# Side-chain swaps in an antibody against a thiamine-binding domain protein

The starting design is an antibody Fv with no reliably predicted position on its target, a thiamine-binding protein domain-containing protein from Chloroflexota. All structures here, and all judgments of whether binding rises, falls or holds, are computed rather than measured.

Target: MPPITVSFEVLPGGLPDKAATYAAVDAAIAVVAASGLPYRVGPMETTIEGEYDAIMAVIKQAQEAVLHAGATRVFTLIKVDYDPCGSTIAEKLAKYAE

Starting design: VH: QVQLQESGPGLVKPSETLSLTCTVSGFDSGNPNYHWVRQAPGKGLEWLGVIIFYGITHYNTPFTSRLTISVDTSKNQFSLKLSSVTAADTAVYYCARLESLALLHWGQGTLVTVSS VL: EIVLTQSPDFQSVTPKEKVTITCRASQSIDFFLHWYQQKPDQSPKLLIKHANQLESGIPSRFSGSGSGTDFTLTINSLEAEDAATYYCQQNYGTLLTFGQGTKLEIK

The predicted pose of the binder on its target:
């Protein structure tokens, strides 16, 4: 199956302030960056391109990283463009390129 | 395709700092994920560490006090510095790029000998 | 840290035989296990990613299987050019490890 596109957002809970919360979110993004999958950090979410099972495993690890950073819970929002013909970040952005 | 090439001195004296550079050429997706791996003569592969986007690094546990990996984006290069070397650090050093969780692209490797 | 133990360390094999190499992880790594081939004086070459996905350009006689802690690399009809050292590698999490390697020689 061709690569698909998935976006996600983690909302850490139980951290004492914004600085700790942002650090926990940064830990999740670092997991995505370490995966070697194409990705883009957006203002509201991070988008990943790849095989479905690989993306979901990376998101699982990203949630674990938020907990290891000190959060007591993580609320995660995930959107999946599950297209059997494939879906890429570049394709979705092509209309808006300069 | 991404192409990687190691460069640096082939001989380093004990107690000094081993310094290598990996030059990246060809197409890169724009998300750095560059690793150093070494192999002592006749031995297996040993992962040293990685540098990823925004300069975040992770080092293998035995090397955390001696290893620095850095990137120079203006030169499309990333570097390894290993301080306080001994004969045990004699190895072929590889740079590699990870894609989809696997080390897909490898440099040809460069032998570094630690000797007086 | 996650330790990968390969078996056997060394195997002398005859062309056209089926060869099986195993890799055992000290904890579950799901399917985050990759196989590499290294011929003498060459860089490692990715054969199989994600336990069972054959990399583009790799001969179909190579296959991988397993998940969790127990993984297998199979060469279904060994050719002389397959004489090499084989490594498994995991990247569950941020720290990578390699197995100790399995050296195959031709009888």
């Amino acid at each position: 199956m061709p690569p698909i596109t998935v976006s996600f957002e983690v909302l850490p809970g139980g951290l004492p302030d914004k600085a700790a919360t942002y650090a926990a979110v940064d830990a999740a993004i670092a997991v995505v960056a370490a995966s070697g999958l194409p990705y883009r950090v957006g203002p509201m979410e991070t988008t990943i391109e790849g095989e479905y099972d690989a993306i979901m495993a990376v998101i699982k690890q990203a949630q674990e990283a938020v907990l290891h950073a000190g959060a007591t819970r993580v609320f995660t929002l995930i959107k999946v463009d599950y297209d059997p013909c494939g879906s890429t970040i570049a394709e979705k952005l092509a209309k808006y390129a300069e | 395709q991404v192409q990687l090439q190691e460069s640096g001195p082939g001989l380093v004296k004990p107690s000094e700092t081993l310094s290598l550079t990996c030059t990246v050429s060809g197409f890169d997706s724009g998300n750095p994920n560059y690793h150093w791996v070494r192999q002592a003569p006749g031995k297996g592969l040993e992962w040293l560490g990685v540098i990823i986007f925004y300069g975040i690094t992770h080092y293998n546990t035995p090397f955390t006090s001696r290893l620095t990996i850095s990137v120079d984006t203006s030169k499309n290069q990333f570097s390894l510095k290993l301080s306080s070397v001994t004969a045990a650090d004699t190895a072929v050093y590889y740079c590699a790029r990870l894609e989809s969780l696997a080390l897909l692209h490898w440099g040809q490797g460069t032998l570094v000998t630690v000797s007086s | 840290e996650i330790v990968l133990t390969q078996s056997p360390d060394f195997q002398s094999v005859t062309p056209k035989e089926k060869v099986t190499i195993t890799c055992r992880a000290s904890q579950s790594i799901d399917f985050f296990l990759h196989w590499y081939q290294q011929k003498p004086d060459q860089s490692p070459k990715l054969l199989i990613k994600h336990a069972n996905q054959l990399e583009s350009g790799i001969p179909s006689r190579f296959s991988g299987s397993g998940s969790g802690t127990d993984f297998t690399l199979t060469i279904n009809s060994l050719e002389a050019e397959d004489a090499a050292t084989y490594y498994c590698q995991q990247n569950y999490g941020t720290l990578l490890t390699f197995g100790q390697g399995t050296k195959l020689e031709i009888k």

H: and L: mark the antibody's heavy and light chains, and residues without a prefix belong to the target. Numbering is sequential along each chain. Each design is built on, and compared with, the parent sequence: the best one so far.

## Design 1

Problem: L:N91 lies in CDR-L3, and without a settled pose its contacts are unknown. What does L:N91L do?

Solution: It is expected to enhance affinity greatly, and this design becomes the parent sequence. The antibody now has a defined pose, with leucine grazing target A34, S35 and Q61. These contacts are light, so the gain may come from a nonpolar side chain helping to seat the loop.

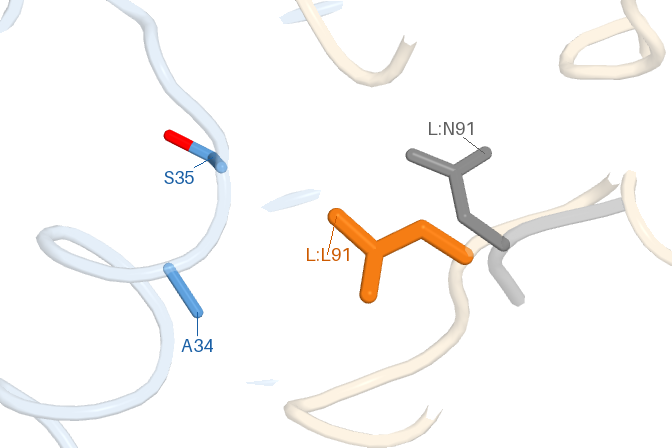
L:N91L beside target A34 and S35, with the old side chain gray, the new one orange and target residues blue. Here and below, any dashes link polar atoms that lie close in one sampled model; the description keeps to bonds found in a majority of the models.

## Design 2

Problem: H:E99 in CDR-H3 brushes target S35 and G36, while L:F32 in CDR-L1 rests against A54 and A57. How does H:E99V/L:F32K fare?

Solution: The pair is expected to reduce affinity sharply and is dropped. No reliable pose remains. Burying lysine's charge against two alanines is a plausible cause, but the valine could also be responsible.

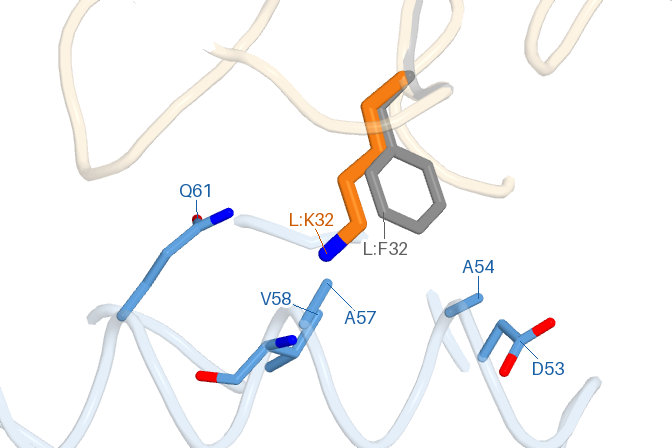
L:F32K, laid onto the parent's pose, with target D53, A54, A57, V58 and Q61.

## Design 3

Problem: L:Q53 in CDR-L2 hydrogen-bonds to target E51. What follows from L:Q53L?

Solution: Predicted affinity is about the same, so the parent sequence stays. Leucine finds no lasting contact, and L:H50 also loses its bond to E51. These bonds may be worth little because water can replace them.

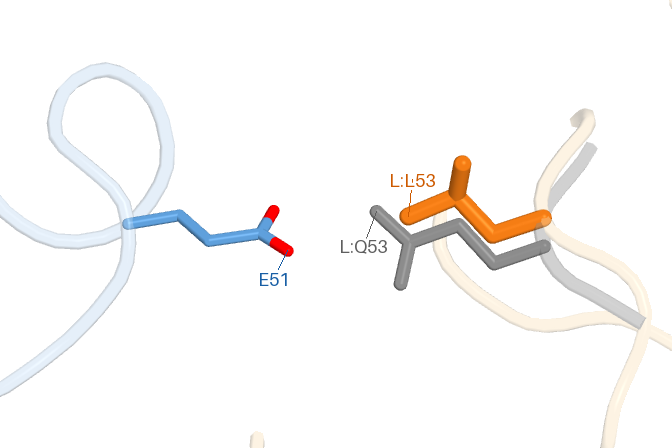
L:Q53L with target E51.

## Design 4

Problem: L:G93 in CDR-L3 hydrogen-bonds through its backbone to target Q61. What is the effect of L:G93R?

Solution: This swap is expected to reduce affinity greatly and is not kept. The complex can no longer be modelled with confidence. A long, charged side chain may be hard to accommodate beside target V31 and A65.

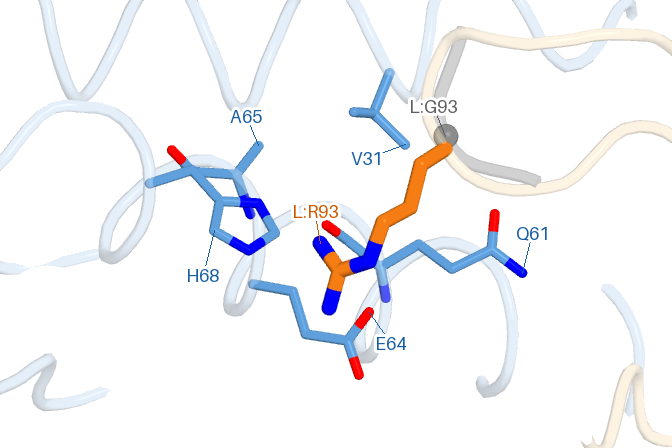
L:G93R, laid onto the parent's pose, with target V31, Q61, E64, A65 and H68.

## Design 5

Problem: L:Y92 in CDR-L3 lies against target Q61 and E64 and hydrogen-bonds to E64. How does L:Y92T compare?

Solution: Affinity is expected to hold roughly steady, and tyrosine stays. Threonine keeps the Q61 contact but loses both interactions with E64, which suggests that they contribute little.

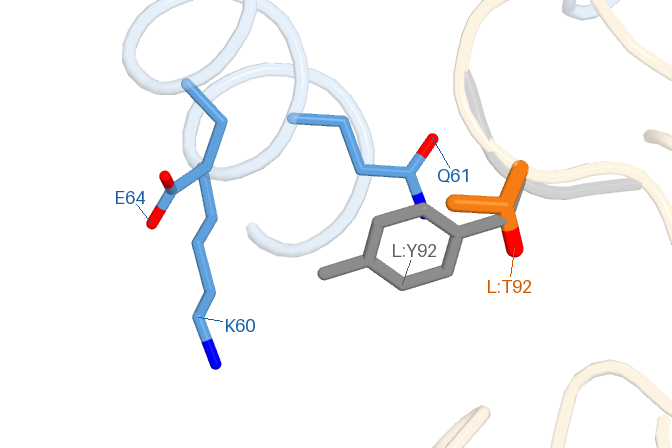
L:Y92T with target K60, Q61 and E64.

## Design 6

Problem: L:L91 in CDR-L3 lightly touches target A34, S35 and Q61. What happens with L:L91Y?

Solution: Tyrosine is expected to reduce affinity severely, so leucine remains. The pose becomes uncertain, as it is with asparagine. Together, the three variants suggest a confined site that suits a medium-sized, nonpolar side chain.

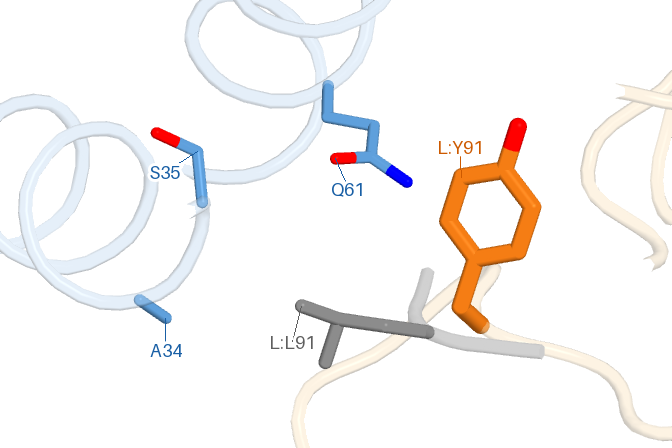
L:L91Y with target A34, S35 and Q61.

## Design 7

Problem: L:G93 has no side chain, and its backbone bonds to target Q61. What does L:G93Y do?

Solution: Glycine stays, because the swap is expected to reduce affinity. Tyrosine preserves the backbone bond, contacts target V31, E64 and A65, and hydrogen-bonds to E64. Meanwhile, L:Y92 loses its hold on E64, and L:T94 its contact with V31. The rigid ring may gain its contacts by disturbing the rest of the loop.

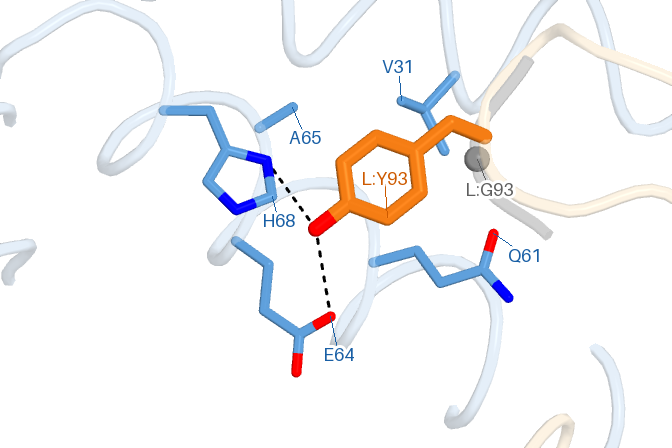
L:G93Y with target V31, Q61, E64, A65 and H68.

## Design 8

Problem: H:F53 in CDR-H2 skims target A33, Y39 and V41. How does H:F53L fare?

Solution: Little change in affinity is expected, and the parent sequence stands. Leucine settles against Y39, apparently a fair exchange for the ring's several glancing contacts.

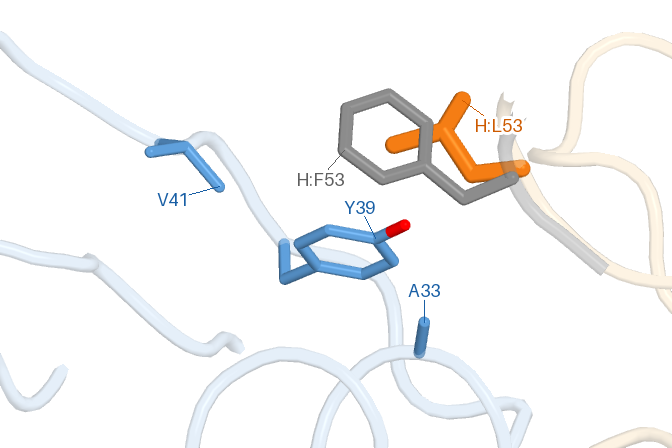
H:F53L with target A33, Y39 and V41.

## Design 9

Problem: H:Y54 in CDR-H2 makes no persistent contact with the target. What follows from H:Y54R?

Solution: Arginine is expected to enhance affinity and joins the parent sequence. It makes no persistent contact either. Nearby, H:F53 closes onto target A33, while H:N31 loses a hydrogen bond to the backbone of Y39. An indirect effect on the loops is possible, but the contacts do not clearly explain the gain.

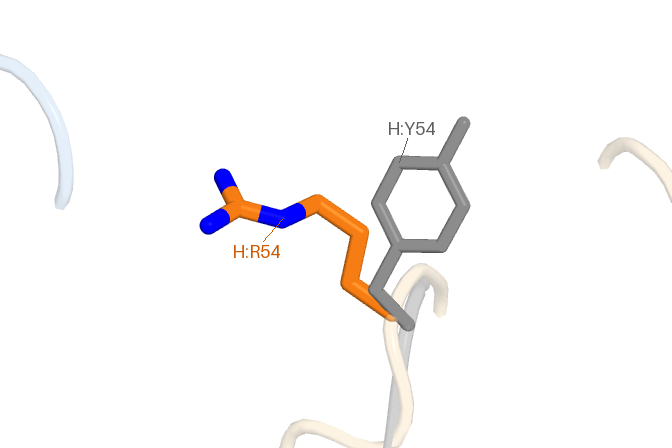
H:Y54R, with no target residue near enough to draw.

## Design 10

Problem: H:I52 in CDR-H2 sits against target A30 and A33. What is the effect of H:I52V?

Solution: The swap is expected to leave affinity much as it is, so isoleucine stays. Valine, one carbon smaller, holds A33 but lets go of A30. That extra reach seems dispensable.

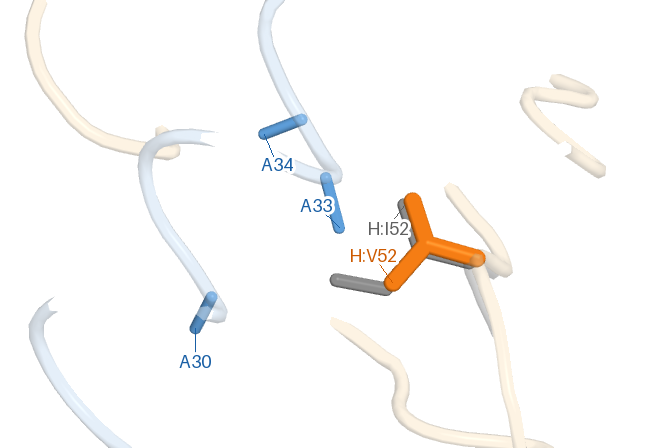
H:I52V with target A30, A33 and A34.

## Design 11

Problem: H:H58 in CDR-H2 just reaches target A30, and L:F32 in CDR-L1 covers A54 and A57. How does H:H58F/L:F32L compare?

Solution: Together the swaps are expected to enhance affinity, and both enter the parent sequence. H:F58 presses on A30, while L:L32 retains A57. Elsewhere, H:L101 gains contact with V58, L:F31 meets A57, and L:D30 forms a salt bridge with K60. The bond from L:H50 to E51 and the contact of L:T94 with A30 are lost.

Phenylalanine plausibly suits alanine's methyl group better than polar histidine does, and the smaller leucine may let neighboring residues approach the target helix. Neither swap is tested alone, so the credit cannot be divided.

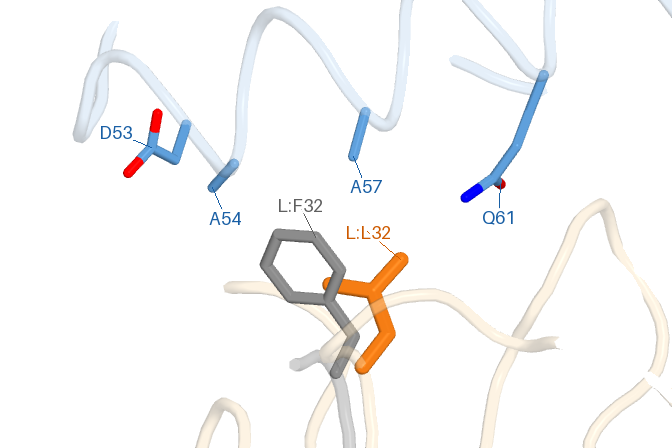
L:F32L with target D53, A54, A57 and Q61.

## Design 12

Problem: H:N33 in CDR-H1 hydrogen-bonds to the backbone of target A33 and A34. What happens with H:N33S?

Solution: This design is expected to reduce affinity and is set aside. Serine only grazes the two alanines, although H:I52 gains a contact with A34. The shorter side chain probably cannot reproduce the bonds made by asparagine's amide.

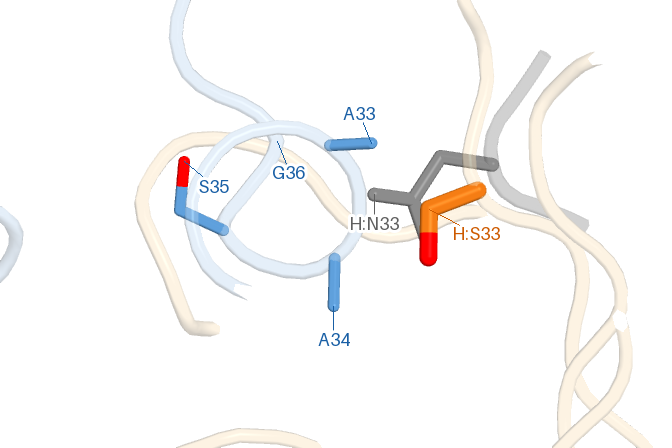
H:N33S with target A33, A34, S35 and G36.

## Design 13

Problem: L:G93 in CDR-L3 still makes its backbone bond to target Q61. What does L:G93M do?

Solution: Expected affinity barely moves, and glycine is retained. Methionine keeps the bond and lies along target V31, E64, A65 and H68. L:T94 regains A30, while L:Y92 stops packing against E64. A flexible, uncharged chain may fit here more easily than arginine or tyrosine, though those are tested on an earlier parent sequence.

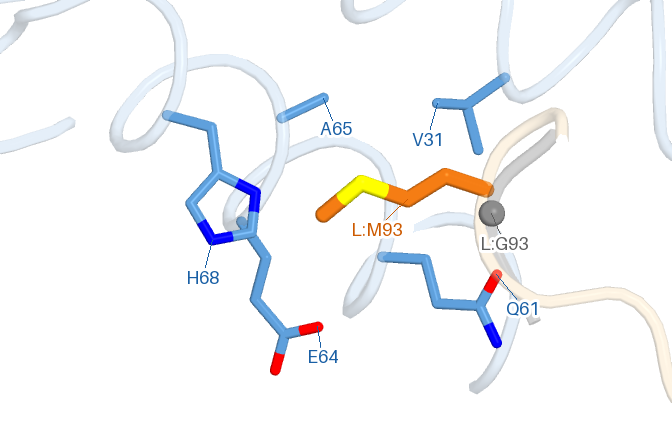
L:G93M with target V31, Q61, E64, A65 and H68.

## Design 14

Problem: H:L98 in CDR-H3 leans on target S35. How does H:L98A fare?

Solution: Alanine is expected to roughly preserve affinity, leaving the parent sequence unchanged. It brushes A34 and G36, and L:T94 picks up A30. Either leucine's contact is minor or small adjustments offset its loss.

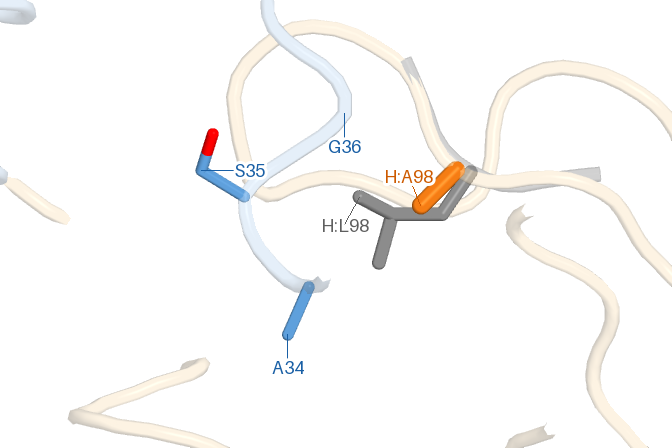
H:L98A with target A34, S35 and G36.

## Design 15

Problem: H:I52 in CDR-H2 contacts target A30 and A33, and now shares A30 with H:F58. What does H:I52V do in this setting?

Solution: Again, no real change in affinity is expected, and the swap is not carried forward. Valine contacts only A33, which appears sufficient in both settings.

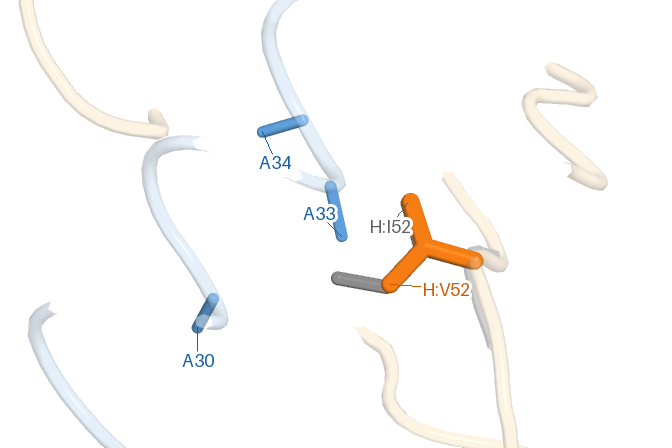
H:I52V with target A30, A33 and A34.

## The overall best design

Design 11 is the best overall. It carries H:Y54R/H:H58F/L:F32L/L:N91L, has a confidently modelled interface, and is expected to enhance affinity greatly over the start.

Final design: VH: QVQLQESGPGLVKPSETLSLTCTVSGFDSGNPNYHWVRQAPGKGLEWLGVIIFRGITFYNTPFTSRLTISVDTSKNQFSLKLSSVTAADTAVYYCARLESLALLHWGQGTLVTVSS VL: EIVLTQSPDFQSVTPKEKVTITCRASQSIDFLLHWYQQKPDQSPKLLIKHANQLESGIPSRFSGSGSGTDFTLTINSLEAEDAATYYCQQLYGTLLTFGQGTKLEIK

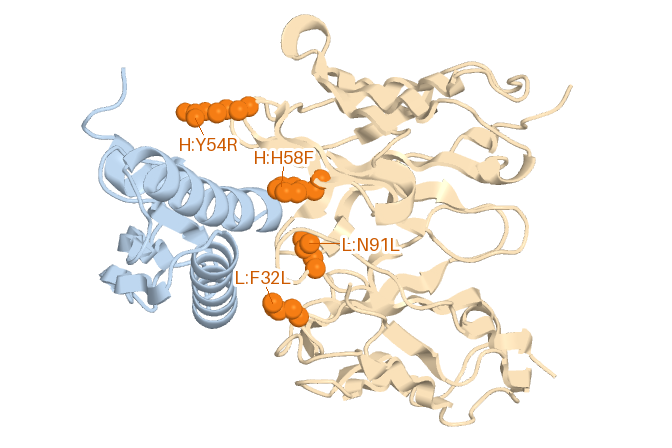
The final complex, with the target pale blue, the antibody pale orange and side chains that differ from the start as orange spheres.

## What this target wants from a binder

The predictions favor nonpolar side chains against two alanine-rich target helices. The clearest case is position L:91, where leucine far outperforms asparagine and tyrosine. H:I52, H:F53 and H:F58 cover the patch around target A30 and A33, while L:F31, L:L32 and H:L101 cover A57 and V58. H:F58 and L:L32 are supported only as a pair, and H:R54 is favored without a direct contact.

Among polar contacts, the best supported is the amide of H:N33 bonding to the backbone of A33 and A34. Backbone bonds from H:S100 to G36, H:L101 to S35 and L:G93 to Q61 also feature in the model, as does the salt bridge from L:D30 to K60, though their individual worth is untested. The bonds to E51 and E64 appear dispensable, and smaller nonpolar residues are tolerated at positions H:52, H:53 and H:98.

The predictions argue against tyrosine at L:91, serine at H:33, and arginine or tyrosine at L:93, where glycine or methionine fares better. They also disfavor the combination H:E99V/L:F32K. Extra contacts alone do not ensure higher predicted affinity, so a side chain should suit both the target surface and its own loop.